Substitutions in a minibinder against a Bradyrhizobium Sel1 repeat protein

The target is a Sel1 repeat-containing protein from Bradyrhizobium.

Target sequence: MRAQIGLAFMTLKGRGLPESPTEAARLFQSAATHDDPIALYNIGLFRFSGKGVAKDLDRAETALRKAARKDYLPAIQALAEFYSSGADAEPDLREAAIWYEKAAEPGDVQAQFFVGRFYATGVGVSPNIRHAAKWFERAAENGHATAAFNVAIFYLNGSGVQRNLEAAIKWFRTCLRWRHQRRTGATRKALFDRR

Starting binder sequence: MFKEIDETIRKSFGSDEFIEKLKKYGEPNEDINLLYKLVKVFKEEGKSEELSSIFKDEPSYSDELVEMFEESEEEQKQ

Predicted structure:
């Protein structure tokens, strides 16, 4: 199965083999019959786009769900985006919120931020500013500057948390720290963190 | 160009002049608007020094504010 997946990627990218999306799809489908989550994810994307196989959103969703049941994070992320955009159909924001939350729990920082926004605005979920604050705090702790910005506002106003100016300062400092690290890159972050 | 803002942050954080600059530059820039709200609330609470201590403890953070002002100005010139 790893050999089939490796060969599928080679023919998909034209590395040492002629580029053939159809052959890549065939190899991913063969490996997917053994429930390999990488193969399930990739054949799911092919059926989503119609590359190498006929477009089939129902089979794409099924394949992605099988990979997601094995906790394959790329498949969980793909499902969240699938439902959020609606592909060629209408968005299913309730499903999108479910899958973004599943991506957020193991630490997908962008998913944590999106879940915070969903609870803050009531998109796909019933509004819950307390839950929004919790998810924004997680994203902020994990390097999301805009999430830290939002948490600072929540503490400044007492929205979803008890009003706390010291916490607002802390989270504004965190926002500045993450902006600084993003602007200056990993090398400066490593030097800065040794203190 | 924004050295005056950096000096104001270090010298007279929470002055009326500084707050008016934050209000003006914060209209088009959300990050500057956040700082405006923080400074205003902390001044009203008599706690300007607590907020300003961020920039004394980590001088590089005032550089991030300068960058935000410069980015906002560049975007307006496009």

All structures and binding effects described here are computed, not measured.

The first variant puts F42R, E64D and E67R into the starting binder, which serves as the template, meaning the best design so far. Binder F42 rests on target L165 and I169, E64 hydrogen-bonds to target H180 and pairs with R183, and E67 lies against that same arginine. Predicted affinity after these substitutions stands far below that of the template. No reliable pose emerges, so the cause is uncertain, though a charge at 42 would plausibly sit badly on a hydrophobic patch.

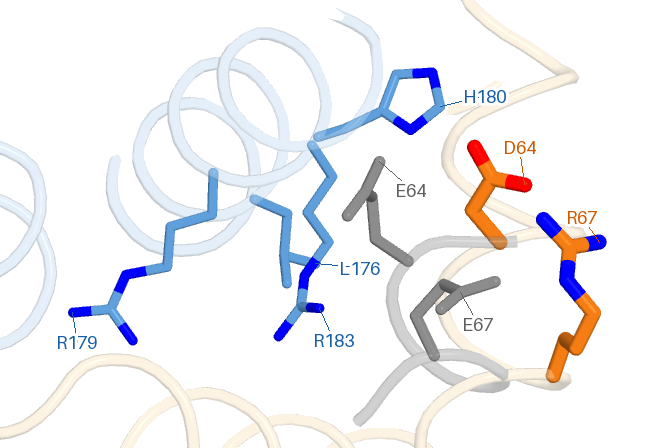
Binder E64D and E67R, with old side chains in gray, new ones in orange, and target L176, R179, H180 and R183 in blue. Dashes in these pictures mark polar contacts in a single prediction; the text goes by what most predictions agree on, which may be fewer bonds.

L34N, L35F and V41A all fall in binder helix 3. L34 touches target F149, I153 and F172, L35 touches target F172, and V41 touches target L156 and L165. Following these substitutions, the target is expected to be bound far better, and the variant becomes the template. N34 keeps target F149 and I153, F35 meets target F172, and A41 only grazes target L156. Binder D31 and E45 lose their salt bridges, while D31 gains target F149 and binder Y61 gains target H180. Aromatic packing at 35 may help, but this variant cannot separate the three changes.

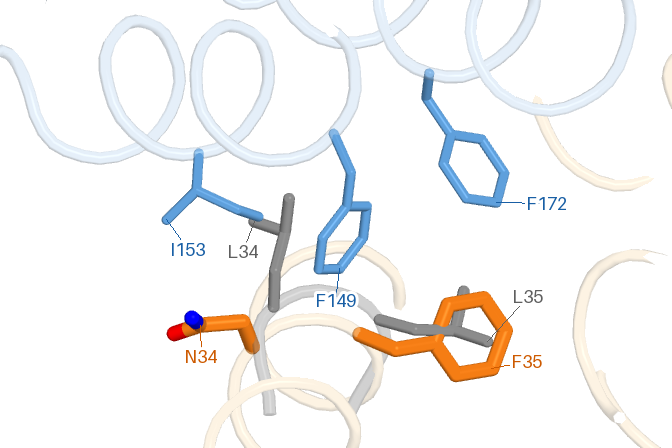
Binder L34N and L35F with target F149, I153 and F172.

N34I and L38E alter the same helix, where N34 lies on target F149 and I153, and L38 on target L156 and F172. Modelled binding with this pair worsens sharply. The binder cannot be placed with confidence. The likelier cause is L38E, since burying a carboxylate against leucine and phenylalanine strips away its water without supplying a partner.

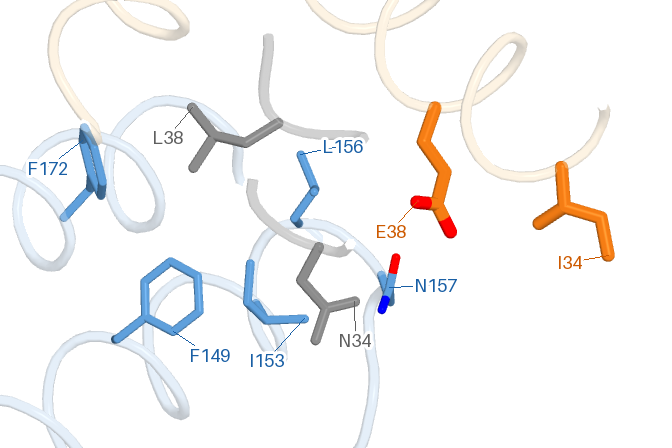
Binder L38E and N34I with target F149, I153, L156 and F172.

S62I changes a serine in binder helix 5 that has no consistent contact with the target. Against the template, the variant is predicted to be stronger, and it is carried forward. I62 makes no consistent contact either, but binder F42 now reaches target L156, and binder E45 regains its salt bridge to target R163. The effect may be indirect, as contacts at 62 do not explain it.

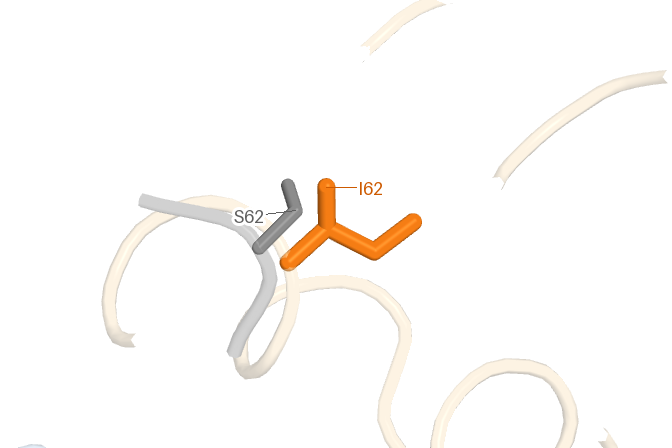
Binder S62I, with no target residue near enough to be drawn.

N34L returns leucine to a binder position where asparagine touches target F149 and I153. With this substitution, the binder is predicted to hold the target about as tightly as the template does, so N34 stays. L34 adds target F172, but the pose shifts and binder A41 and F42 lose target L156, so gains and losses may cancel. This suggests that the earlier gain in helix 3 owes more to L35F, V41A or both than to L34N.

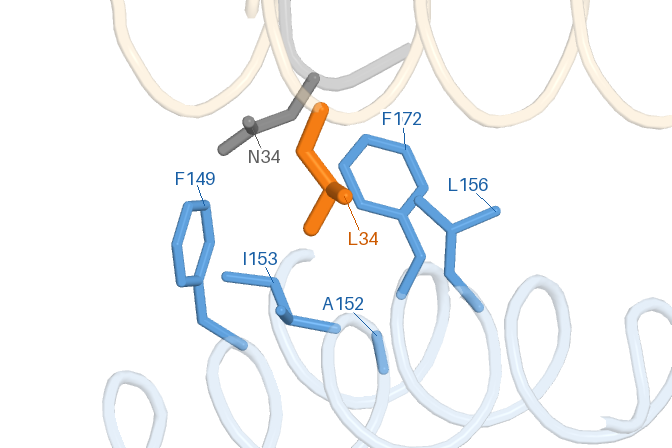
Binder N34L with target F149, I153, L156 and F172.

Y61M replaces a tyrosine in binder helix 5 that lies against target L176, R177 and H180. Under this substitution, computed affinity moves steeply downward. There is no dependable pose to inspect, but the loss belongs to this one change. A broad, rigid ring probably covers those target side chains in a way that a slim, flexible methionine cannot.

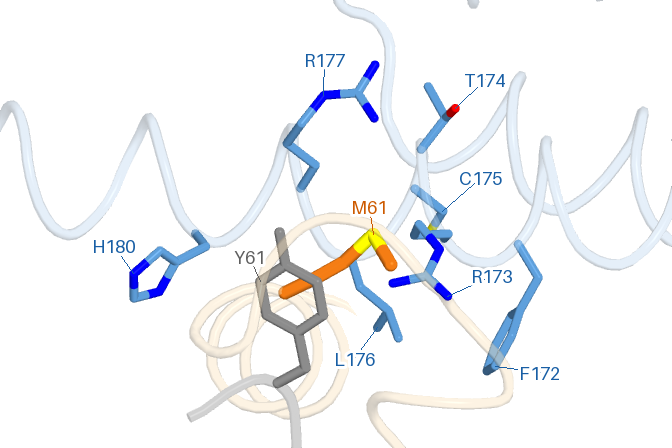
Binder Y61M with target residues including R173, L176, R177 and H180.

E50Q and E64Q each neutralize a binder acid. E50, in helix 4, just brushes target I169. E64, in helix 5, sits against target R179 and H180, hydrogen-bonds to both and forms a salt bridge with R183. Predicted affinity after these substitutions stands roughly level with that of the template, which is kept. Q50 still brushes target I169. Q64 retains the packing and the backbone hydrogen bond with target R179 but loses the polar links to H180 and R183, which therefore seem to add little.

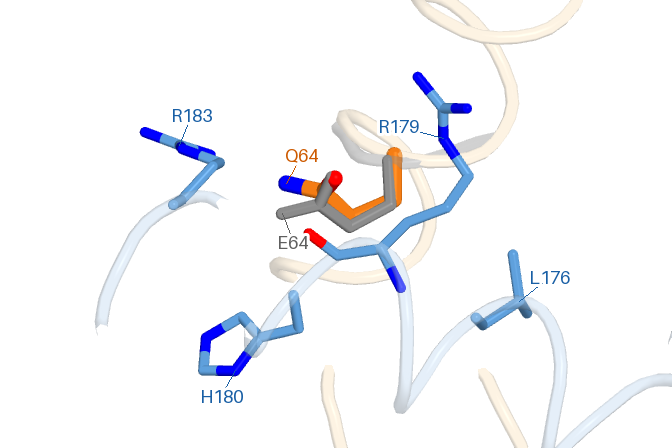
Binder E64Q with target L176, R179, H180 and R183.

F18Y, N34K and E50I span three binder helices. F18, in helix 2, has no lasting target contact, N34 touches target F149 and I153, and E50 skims target I169. Following these substitutions, the target is expected to be bound far worse than by the template. No trustworthy pose results. A lysine facing hydrophobic target residues is one plausible cause, though F18Y could also disturb the binder's own fold.

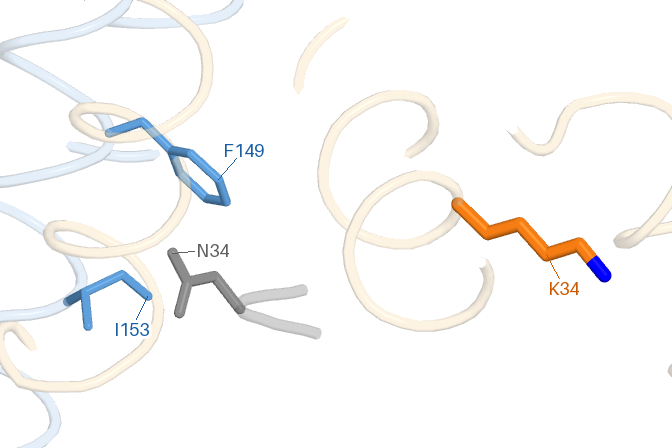
Binder N34K with target F149 and I153.

F35I and L65Y change two binder residues that share target F172, with L65, in helix 5, also touching target L176. Computed binding with this pair worsens greatly, and the complex has no well-defined arrangement. Losing the ring at 35 and adding bulk at 65 could each spoil the fit around target F172.

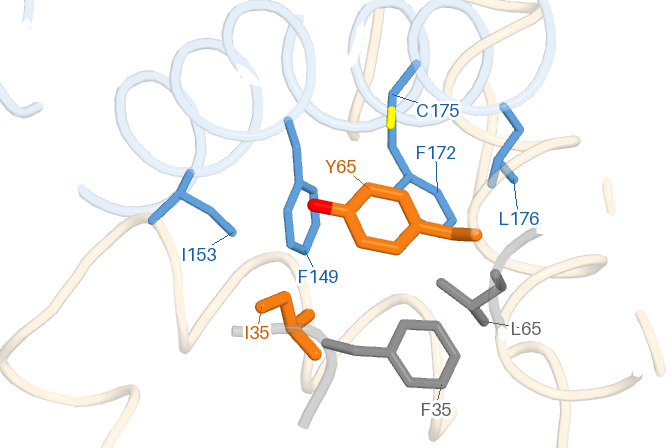
Binder F35I and L65Y with target F149, I153, F172 and L176.

L65F changes only the binder leucine that rests on target F172 and L176. Against the template, it is predicted to be far weaker. Again the binder finds no convincing placement. Phenylalanine is also hydrophobic, so the problem is probably size or shape, and L65Y may have hurt the preceding variant in the same way.

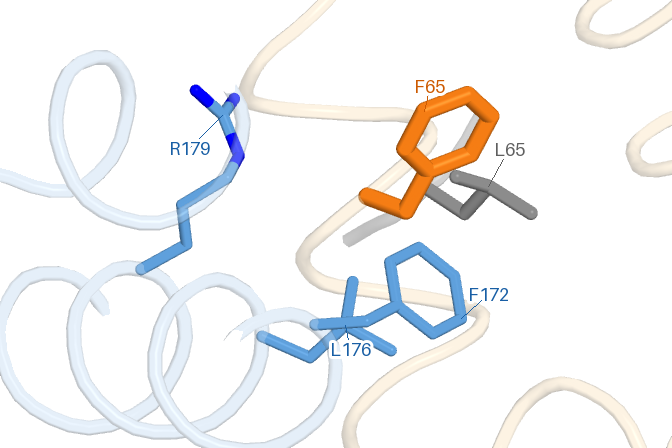
Binder L65F with target F172, L176 and R179.

N34F and L65Y put rings where binder N34 meets target F149 and I153 and binder L65 meets target F172 and L176. This variant is predicted to bind much more loosely than the template. In a shifted pose, F34 spreads over target F149, A152, I153, L156 and F172, and Y65 keeps the leucine's partners, while binder L38 and A41 lose target L156. The wider contact at 34 evidently does not make up for the costs, which likely include the ring at 65.

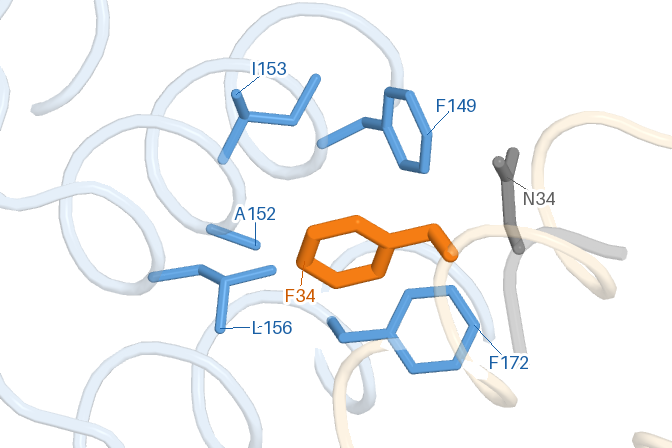
Binder N34F with target F149, A152, I153, L156 and F172.

F42K, F55L and M68Y replace three hydrophobic binder residues. F42 covers target L156, L165 and I169, F55 covers target F172 and L176, and M68 lies on target F149 and R179. Under these substitutions, modelled affinity falls far below the template's. Without a reliable pose, none can be singled out, although this variant shares a positive charge at 42 with the first.

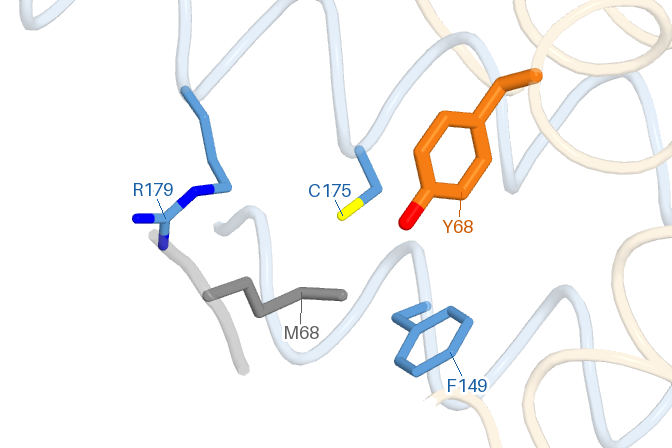
Binder M68Y with target F149, C175 and R179.

F42A and E64D shorten two binder side chains, F42 on target L156, L165 and I169, and E64 on target R179, H180 and R183. Predicted affinity after these substitutions stands above that of the template, and the variant takes its place. A42 only brushes target L165, and D64 keeps all of the glutamate's interactions. Binder K47 now lies against target L165 and E166 and forms a salt bridge with E166, perhaps because removing the ring gives it room. Neither substitution is tested alone, but the first variant's loss now seems more likely to stem from its arginines than from E64D or the missing ring.

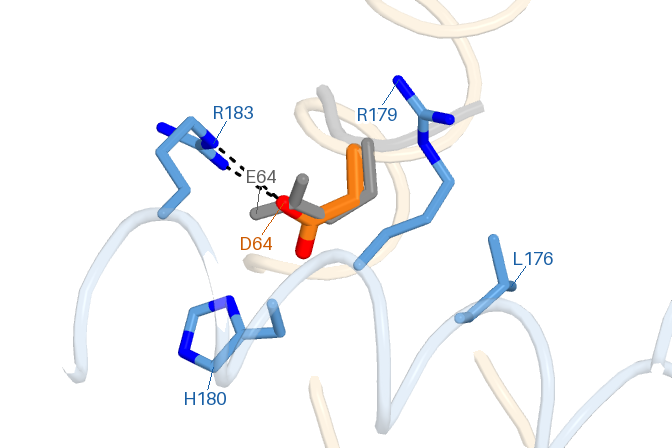
Binder E64D with target L176, R179, H180 and R183.

E45K and K47H alter two binder residues that touch target L165, with E45 paired to target R163 and K47 to target E166. Following these substitutions, the target is expected to be bound much worse than by the template. K45 has no stable target contact, H47 keeps only target L165, and binder S53 loses a hydrogen bond to target R173. Losing both salt bridges is the likely cause, since lysine repels arginine and a mostly neutral histidine is a poor partner for glutamate.

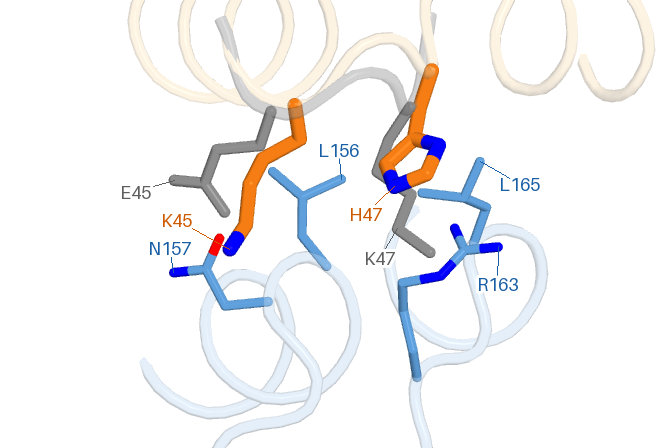
Binder K47H and E45K with target L156, N157, R163 and L165.

L51D replaces a leucine in binder helix 4 that sits on target I169 and F172. Predicted binding with this substitution worsens severely, leaving no credible pose. A short, charged aspartate probably cannot cover this hydrophobic surface and is costly to bury there.

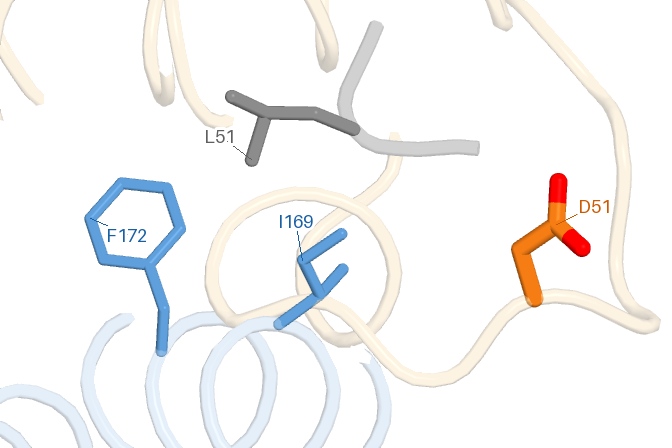
Binder L51D with target I169 and F172.

D64V and E71Q remove two acids from binder helix 5. D64 hydrogen-bonds to target R179 and H180 and pairs with R183, while E71 pairs with target R179. Against the template, the variant is predicted to be about equivalent, and it is not carried forward. V64 trades the polar links for packing on target L176, R179 and H180. Q71 hydrogen-bonds to target R179, and binder E67 loses its salt bridge to that arginine. These charge pairs may be worth little, or the new packing may offset their loss.

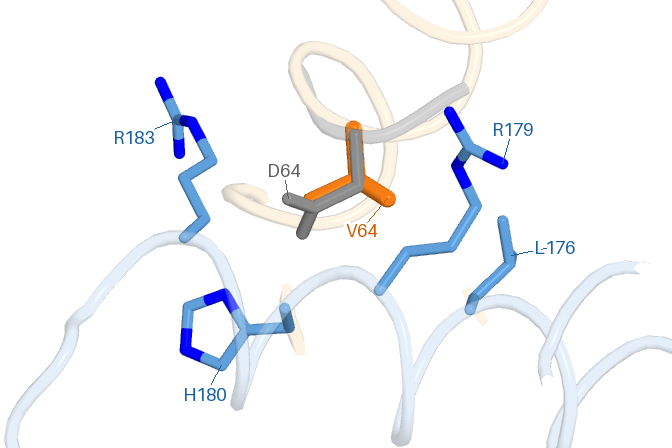
Binder D64V with target L176, R179, H180 and R183.

The best design of the series carries L34N, L35F, V41A, F42A, S62I and E64D. It is predicted to bind far better than the starting binder, and its interface is modelled with confidence.

Final binder sequence: MFKEIDETIRKSFGSDEFIEKLKKYGEPNEDINNFYKLVKAAKEEGKSEELSSIFKDEPSYIDDLVEMFEESEEEQKQ

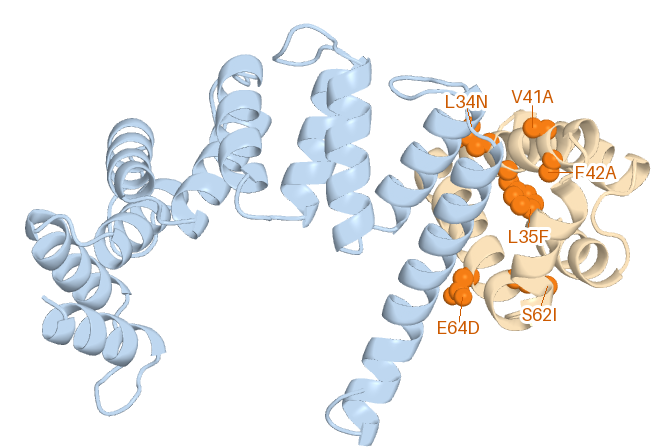
The whole final complex, with the target in pale blue, the binder in pale orange and the side chains that differ from the start as orange spheres.

The predictions favor a binder whose helices 3, 4 and 5 cover the target's hydrophobic surface around I169, F172 and L176 with closely fitting side chains. Single substitutions give the clearest support to leucine at binder positions 51 and 65 and tyrosine at 61. Binder F35, L38 and F55 also surround target F172, although the evidence for them comes from combined changes. At the edge of this surface, the predictions favor an acid at binder 45 facing target R163 and a lysine at 47 facing target E166. Alanine suffices at binder 41 and 42, and isoleucine is preferred to serine at 62 despite making no steady contact.

There is more latitude at binder 34, where asparagine and leucine fare alike, and at 64, where acidic and neutral residues both appear acceptable. The predictions argue against an acid at 51, an aromatic ring at 65, methionine at 61, and breaking the salt bridges at 45 and 47 together. With less certainty, they also argue against charges at 34, 38 and 42, where the binder faces hydrophobic parts of the target.